# Designing a minibinder against CtsR

The site on the transcriptional regulator CtsR from Streptococcus sp. DD12 is a mostly helical surface where hydrophobic side chains lie among acidic and polar ones. A binder must cover the greasy parts without stranding the charges beside them. All structures here are computed, so every effect on binding is a prediction, not a measurement.

Target sequence: MKNTSDSIEAYIKQLIAQTGFAEIQRSRLADDFSVVPSQINYVLKTRFNANQGYLVESKRGGGGYIRIVRVEYSDQHQLVQEVLESIGQQISQTVFMDIIQLLYERQVLTQREGTILLAATTDDILGENAASLRANMLREILQRIDRKG

Starting 91-residue binder: MKKLEKELKYLFFKRVAITAKKMLEKGKKEEAKKLYKEGLKDFESKESVLDKYNRYSEIFKKYEDPPLLTPKELKEKAKKAEKKLEKLLKE

Each variant makes substitutions in the reference, the best binder so far, and is compared with it.

## 1. Leu4Arg, Tyr10Trp, Leu11Asn

Carrying Leu4Arg, Tyr10Trp and Leu11Asn, the binder is predicted to bind far more weakly than the reference. In binder helix 1, Leu4 originally rests against target Glu82 and Val83, Leu11 meets target Asp98 and Leu102, and Tyr10 has no stable partner. The variant cannot be placed reliably on the target. Losing two interface leucines is a plausible cause, though no substitution is isolated.

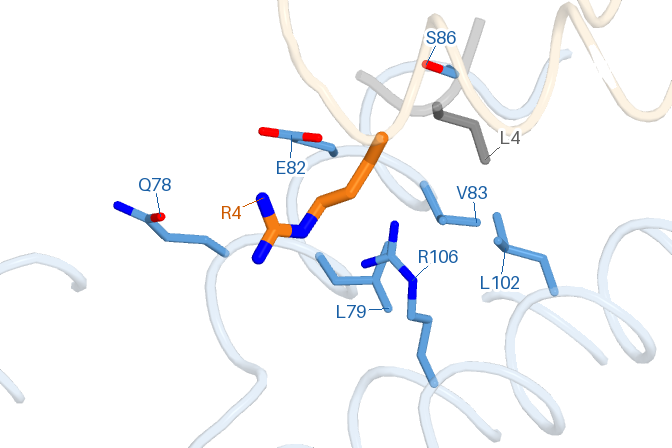
Leu4Arg near target Glu82 and Val83, with the old side chain gray, the new one orange and target residues blue. Here and below, any dashes link polar atoms that lie close in one sampled model; only those that persist from model to model count as bonds in the text.

## 2. Lys2Arg, Leu4Arg, Leu40Thr

Together, Lys2Arg, Leu4Arg and Leu40Thr are expected to weaken binding. Arg4 only grazes target Glu82 and Glu85, giving up leucine's packing and backbone hydrogen bond, while binder positions 2 and 40 contribute little before or after. The binder shifts and loses contacts with target Val95, Met97 and Leu102. Position 4 is again a suspect.

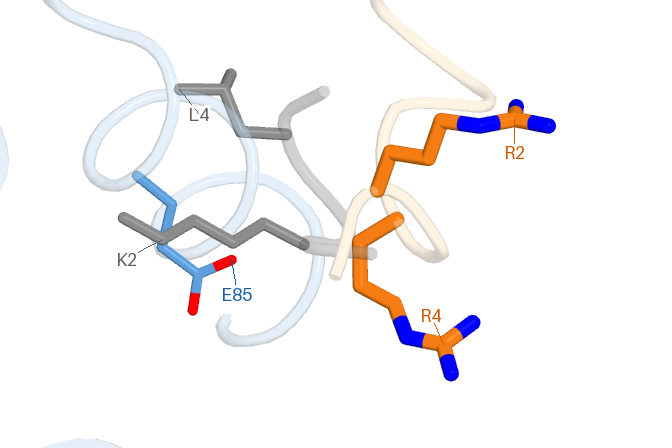
Leu4Arg and Lys2Arg with target Glu85, the old binder overlaid on the new pose.

## 3. Glu7Phe, Phe43Ser, Leu68Ile

When Glu7Phe, Phe43Ser and Leu68Ile are modeled, the complex is destabilized. Phe7 lies against target Gln101, Leu102 and Glu105 but forfeits glutamate's salt bridge to target Arg106. In the binder's loop, Ile68 packs against fewer residues than leucine, dropping target Gln101 and Gln111, although its backbone still bonds to the latter. Binder position 43 makes no contact. The pose moves, and either interface change could be responsible.

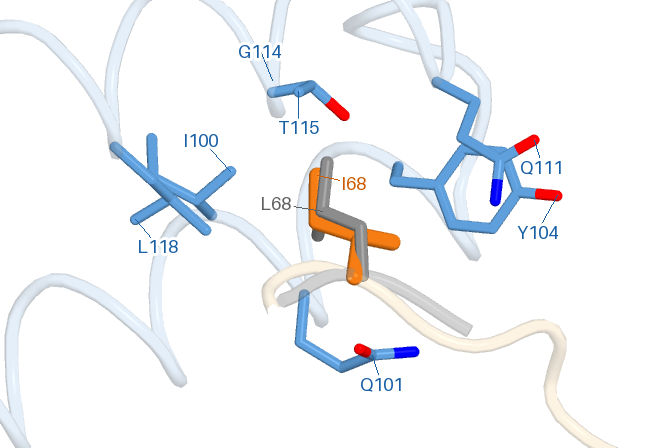
Leu68Ile among target Ile100, Gln101, Tyr104, Gln111 and Leu118.

## 4. Ser57Met

The predicted effect of Ser57Met on affinity is detrimental. In binder helix 3, both serine and methionine merely brush target Ser92 and Thr94, but the pose shifts. The contacts do not explain the loss; a long nonpolar chain may fit poorly beside these hydroxyl groups.

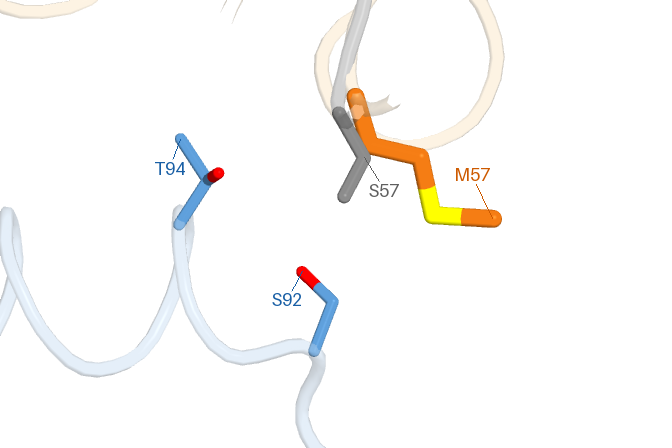
Ser57Met beside target Ser92 and Thr94.

## 5. Leu68Trp

With Leu68Trp, the binder is predicted to underperform the reference. Tryptophan occupies leucine's pocket, formed by target Ile100, Gln101, Tyr104, Gln111, Gly114 and Leu118, but loses the backbone hydrogen bond to Gln111. Binder Arg15 also leaves target Met97. The larger ring gains no new partners, suggesting that the pocket is better sized for leucine.

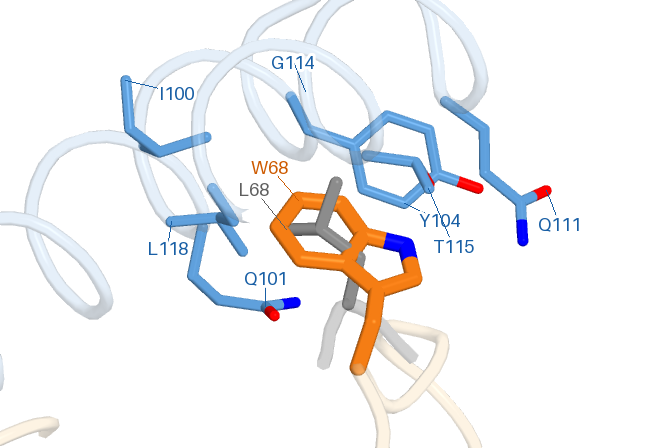
Leu68Trp among target Ile100, Tyr104, Gln111, Gly114 and Leu118.

## 6. Tyr10Arg

Tyr10Arg is expected to improve binding. Where tyrosine has no steady partner, arginine reaches from helix 1 to form a salt bridge with target Glu105. That new charge pair probably outweighs the repulsion from binder Glu7, which now lies near the same glutamate. This variant becomes the reference.

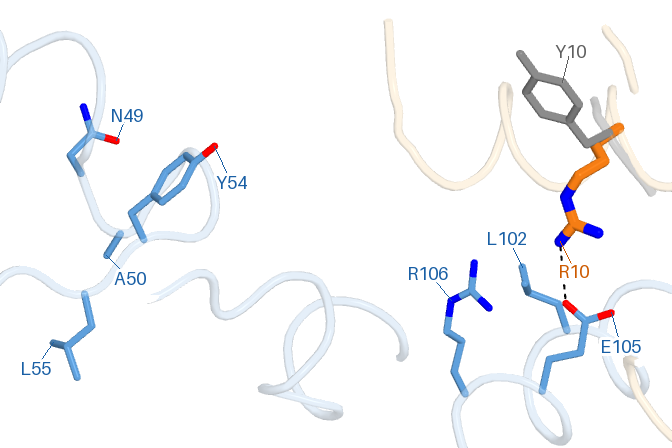
Tyr10Arg near target Leu102, Glu105 and Arg106.

## 7. Lys3Leu

Modeling Lys3Leu gives a more stable complex. In the reference, lysine makes only glancing contact with target Glu82. Leucine nestles against target Gln78 and Leu79 and forms a backbone hydrogen bond to Glu82, which may help seat the start of helix 1. The substitution is carried forward.

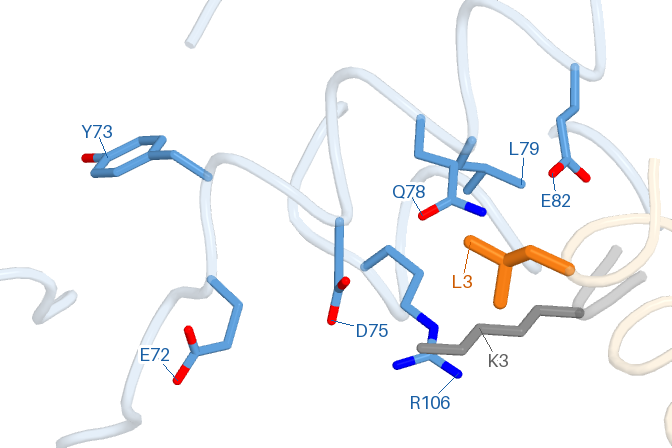
Lys3Leu near target Gln78, Leu79 and Glu82.

## 8. Glu5Asp, Lys52Val, Ser57Asp

For Glu5Asp, Lys52Val and Ser57Asp together, the computed effect on affinity is beneficial. Asp57 turns serine's marginal contact into a hydrogen bond with target Ser92, while binder positions 5 and 52 stay clear of the target. Binder Leu3 gains target Arg106, and binder Arg15 and Tyr53 settle against target Thr94, with Arg15 leaving target Met97. Asp57 is a plausible contributor but is not isolated. All three substitutions enter the reference.

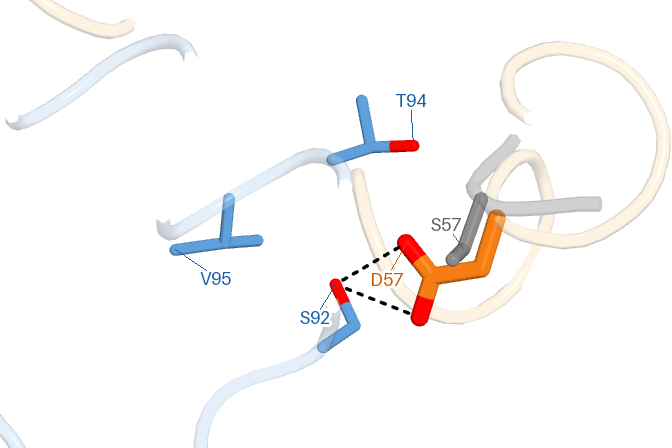
Ser57Asp beside target Ser92, Thr94 and Val95.

## 9. Leu3Lys

Carrying Leu3Lys, the binder roughly matches the reference in predicted binding. The restored lysine just skims target Glu82, losing the backbone bond and the packing on target Leu79 and Arg106. The contacts do not explain this tolerance, and leucine's earlier advantage may depend on the surrounding sequence. The reference keeps Leu3.

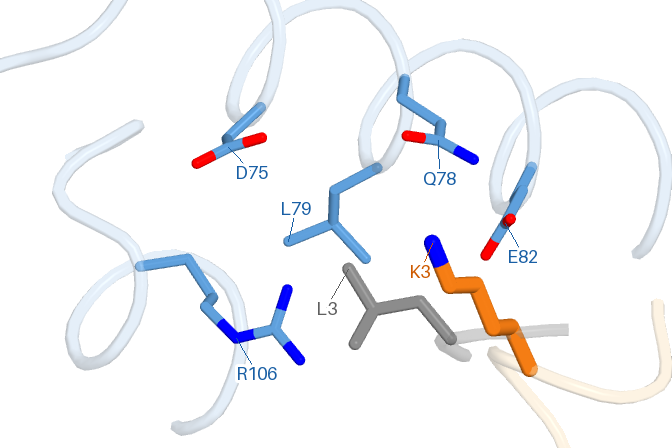
Leu3Lys near target Leu79, Glu82 and Arg106.

## 10. Asp57Leu

Asp57Leu is expected to weaken binding. Leucine touches target Ser92 but cannot accept its hydrogen bond, and binder Lys2 and Leu3 lose packing on target Glu82 and Arg106, respectively. Taken with the methionine result, this suggests that the spot suits a small polar side chain.

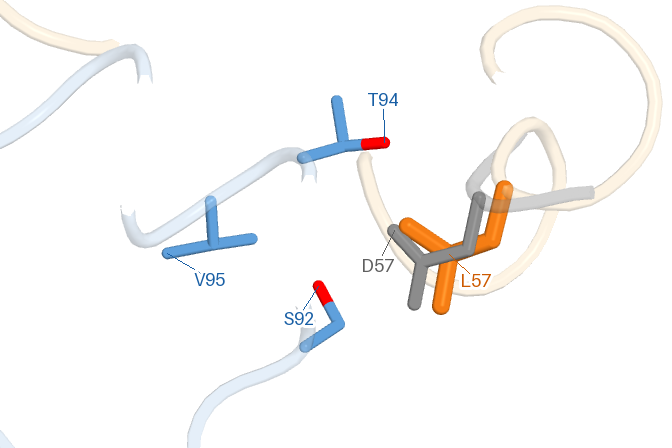
Asp57Leu beside target Ser92, Thr94 and Val95.

## 11. Pro67Lys

When Pro67Lys is modeled, the complex is essentially unaffected. The loop proline has no stable partner, and lysine only brushes target Met97, Gln101 and Leu118. Binder Asn54 and Asp57 gain hydrogen bonds while binder Leu8 and Pro71 lose packing, changes that may offset each other. Proline stays.

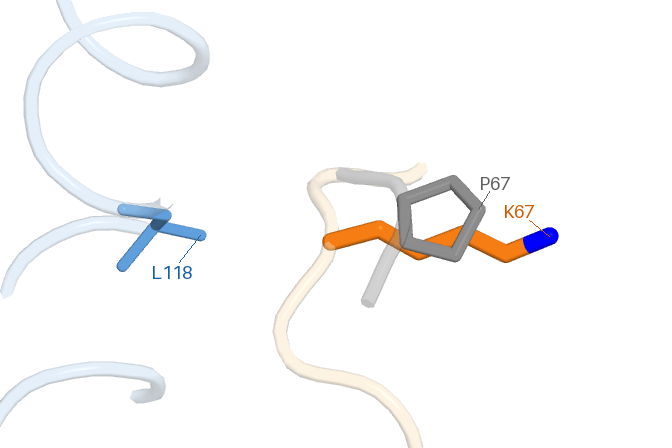
Pro67Lys near target Leu118.

## 12. Arg10Ser, Phe60Asn, Leu74Asn

The predicted effect of Arg10Ser, Phe60Asn and Leu74Asn on affinity is strongly detrimental. Ser10 loses the salt bridge to target Glu105. Asn60 still meets target Thr94, but without an aromatic ring. In helix 4, Asn74 trades packing on target Gln101 for a hydrogen bond to Glu105. That bond apparently cannot replace a charge pair and two hydrophobic side chains, though their separate costs are unknown.

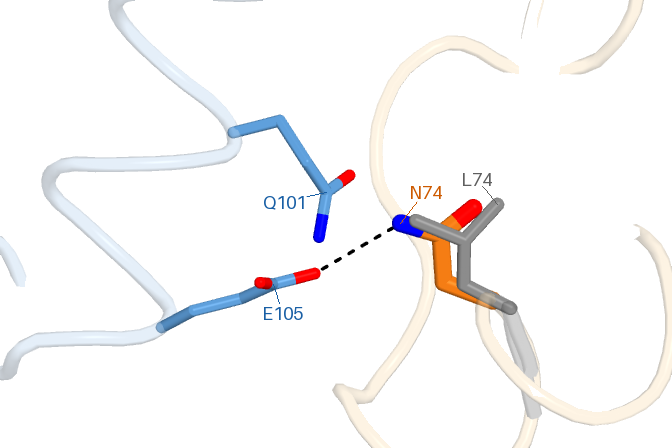
Leu74Asn near target Gln101 and Glu105.

## 13. Leu88Val

With Leu88Val, the binder is predicted to bind about as well as the reference. Neither side chain, near the end of helix 4, engages the target, which likely explains the indifference. Leucine is retained.

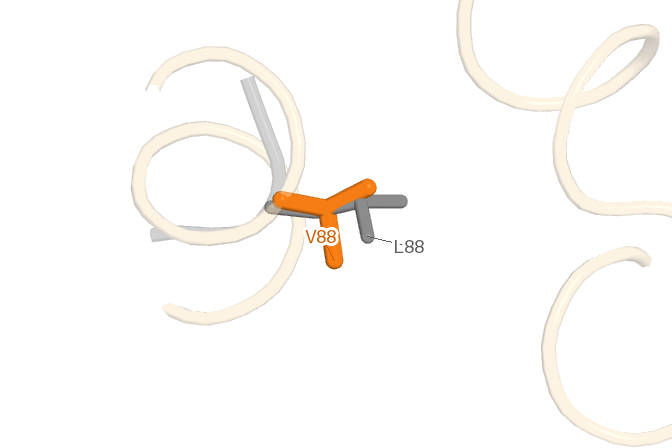
Leu88Val, with no target residue close enough to draw.

## 14. Lys2Tyr, Arg15Lys, Pro71Ala

Combining Lys2Tyr, Arg15Lys and Pro71Ala is expected to weaken binding. Tyr2 loosens the contact with target Glu82. Lys15 keeps the salt bridge to target Asp98 but lacks arginine's packing on target Thr94, while Ala71 still meets target Glu105. Binder Asp57 gains hydrogen bonds to Thr94, apparently without compensating. No single substitution can be blamed.

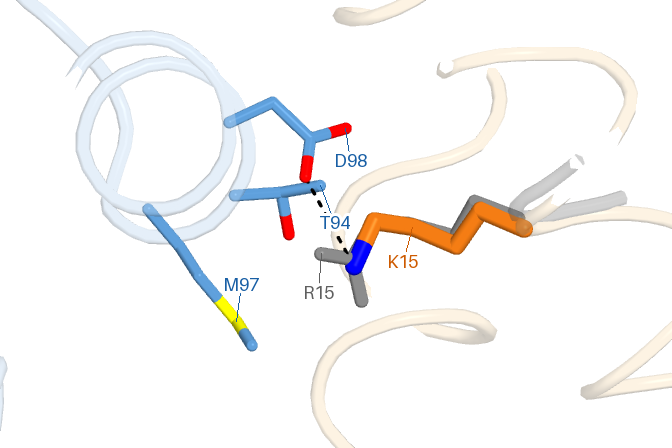
Arg15Lys near target Thr94, Met97 and Asp98.

## 15. Tyr53Arg

Modeling Tyr53Arg gives a less stable complex. In helix 3, tyrosine covers target Thr94, Val95 and Asp98 and hydrogen-bonds to the aspartate. Arginine still meets Thr94 and Val95, bonds to the Thr94 backbone and forms a salt bridge with Asp98. However, binder Leu8 and Arg15 lose packing on target Ile99 and Thr94, respectively. A rigid ring may fit better, especially as Arg15 already pairs with Asp98.

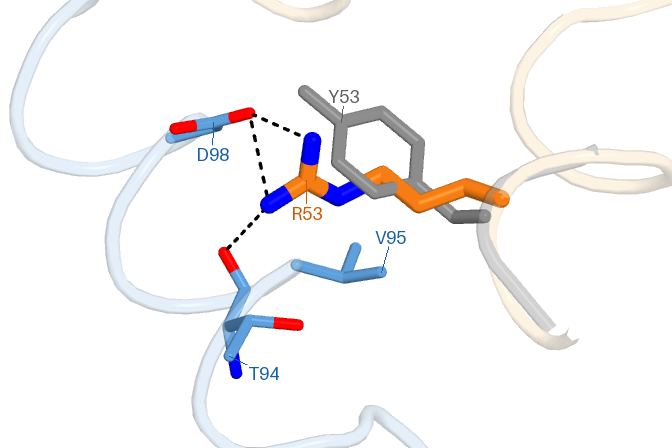
Tyr53Arg against target Thr94, Val95 and Asp98.

## 16. Asp57Leu, Lys61Arg, Asp65Glu

For Asp57Leu, Lys61Arg and Asp65Glu, the computed effect on affinity is strongly detrimental. Leu57 again loses the hydrogen bond to target Ser92. Arg61 preserves the salt bridge to target Asp123 while moving its packing to target Gln93, and Glu65 gains only a faint contact with target Met97. Leu57 is unfavorable alone, but the contacts do not explain the larger loss here.

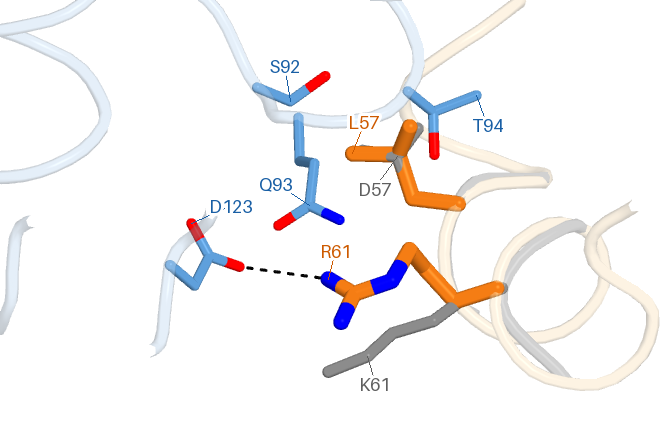
Lys61Arg and Asp57Leu with target Ser92, Gln93, Thr94 and Asp123, the old binder overlaid on the new pose.

## What the target wants

The best design is variant 8, carrying Lys3Leu, Glu5Asp, Tyr10Arg, Lys52Val and Ser57Asp. It is predicted to bind far better than the starting binder, with a confidently modeled interface.

Final sequence: MKLLDKELKRLFFKRVAITAKKMLEKGKKEEAKKLYKEGLKDFESKESVLDVYNRYDEIFKKYEDPPLLTPKELKEKAKKAEKKLEKLLKE

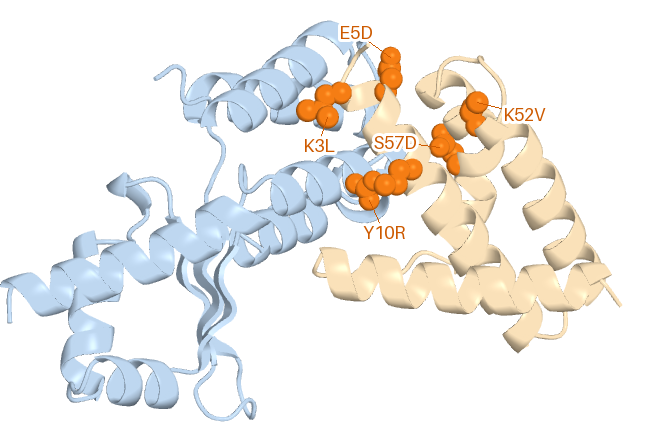
The final complex, with the target pale blue, the binder pale orange and substituted side chains as orange spheres.

The predictions favor a hydrophobic face on binder helix 1, with Leu4, Leu8 and Leu11 covering target Val83, Ile99 and Leu102, and less firmly Leu3 on target Leu79. Around it, binder Glu7, Arg10 and Arg15 pair with target Arg106, Glu105 and Asp98, respectively. Of these, only Arg10 is supported by a single substitution.

In binder helix 3, the models prefer aromatic Tyr53 over target Val95 and Asp98, and a small hydrogen-bonding residue such as Asp57 beside target Ser92. Binder Leu68 suits the pocket around target Ile100 and Tyr104. Binder Phe60, Lys61 and Leu74 also hold contacts, but are changed only in combinations.

The predictions argue against bulky nonpolar residues at binder position 57, tryptophan at 68, arginine at 53, and making several hydrophobic contacts polar at once. An added salt bridge appears most useful where it reaches an unpaired target charge without costing packing.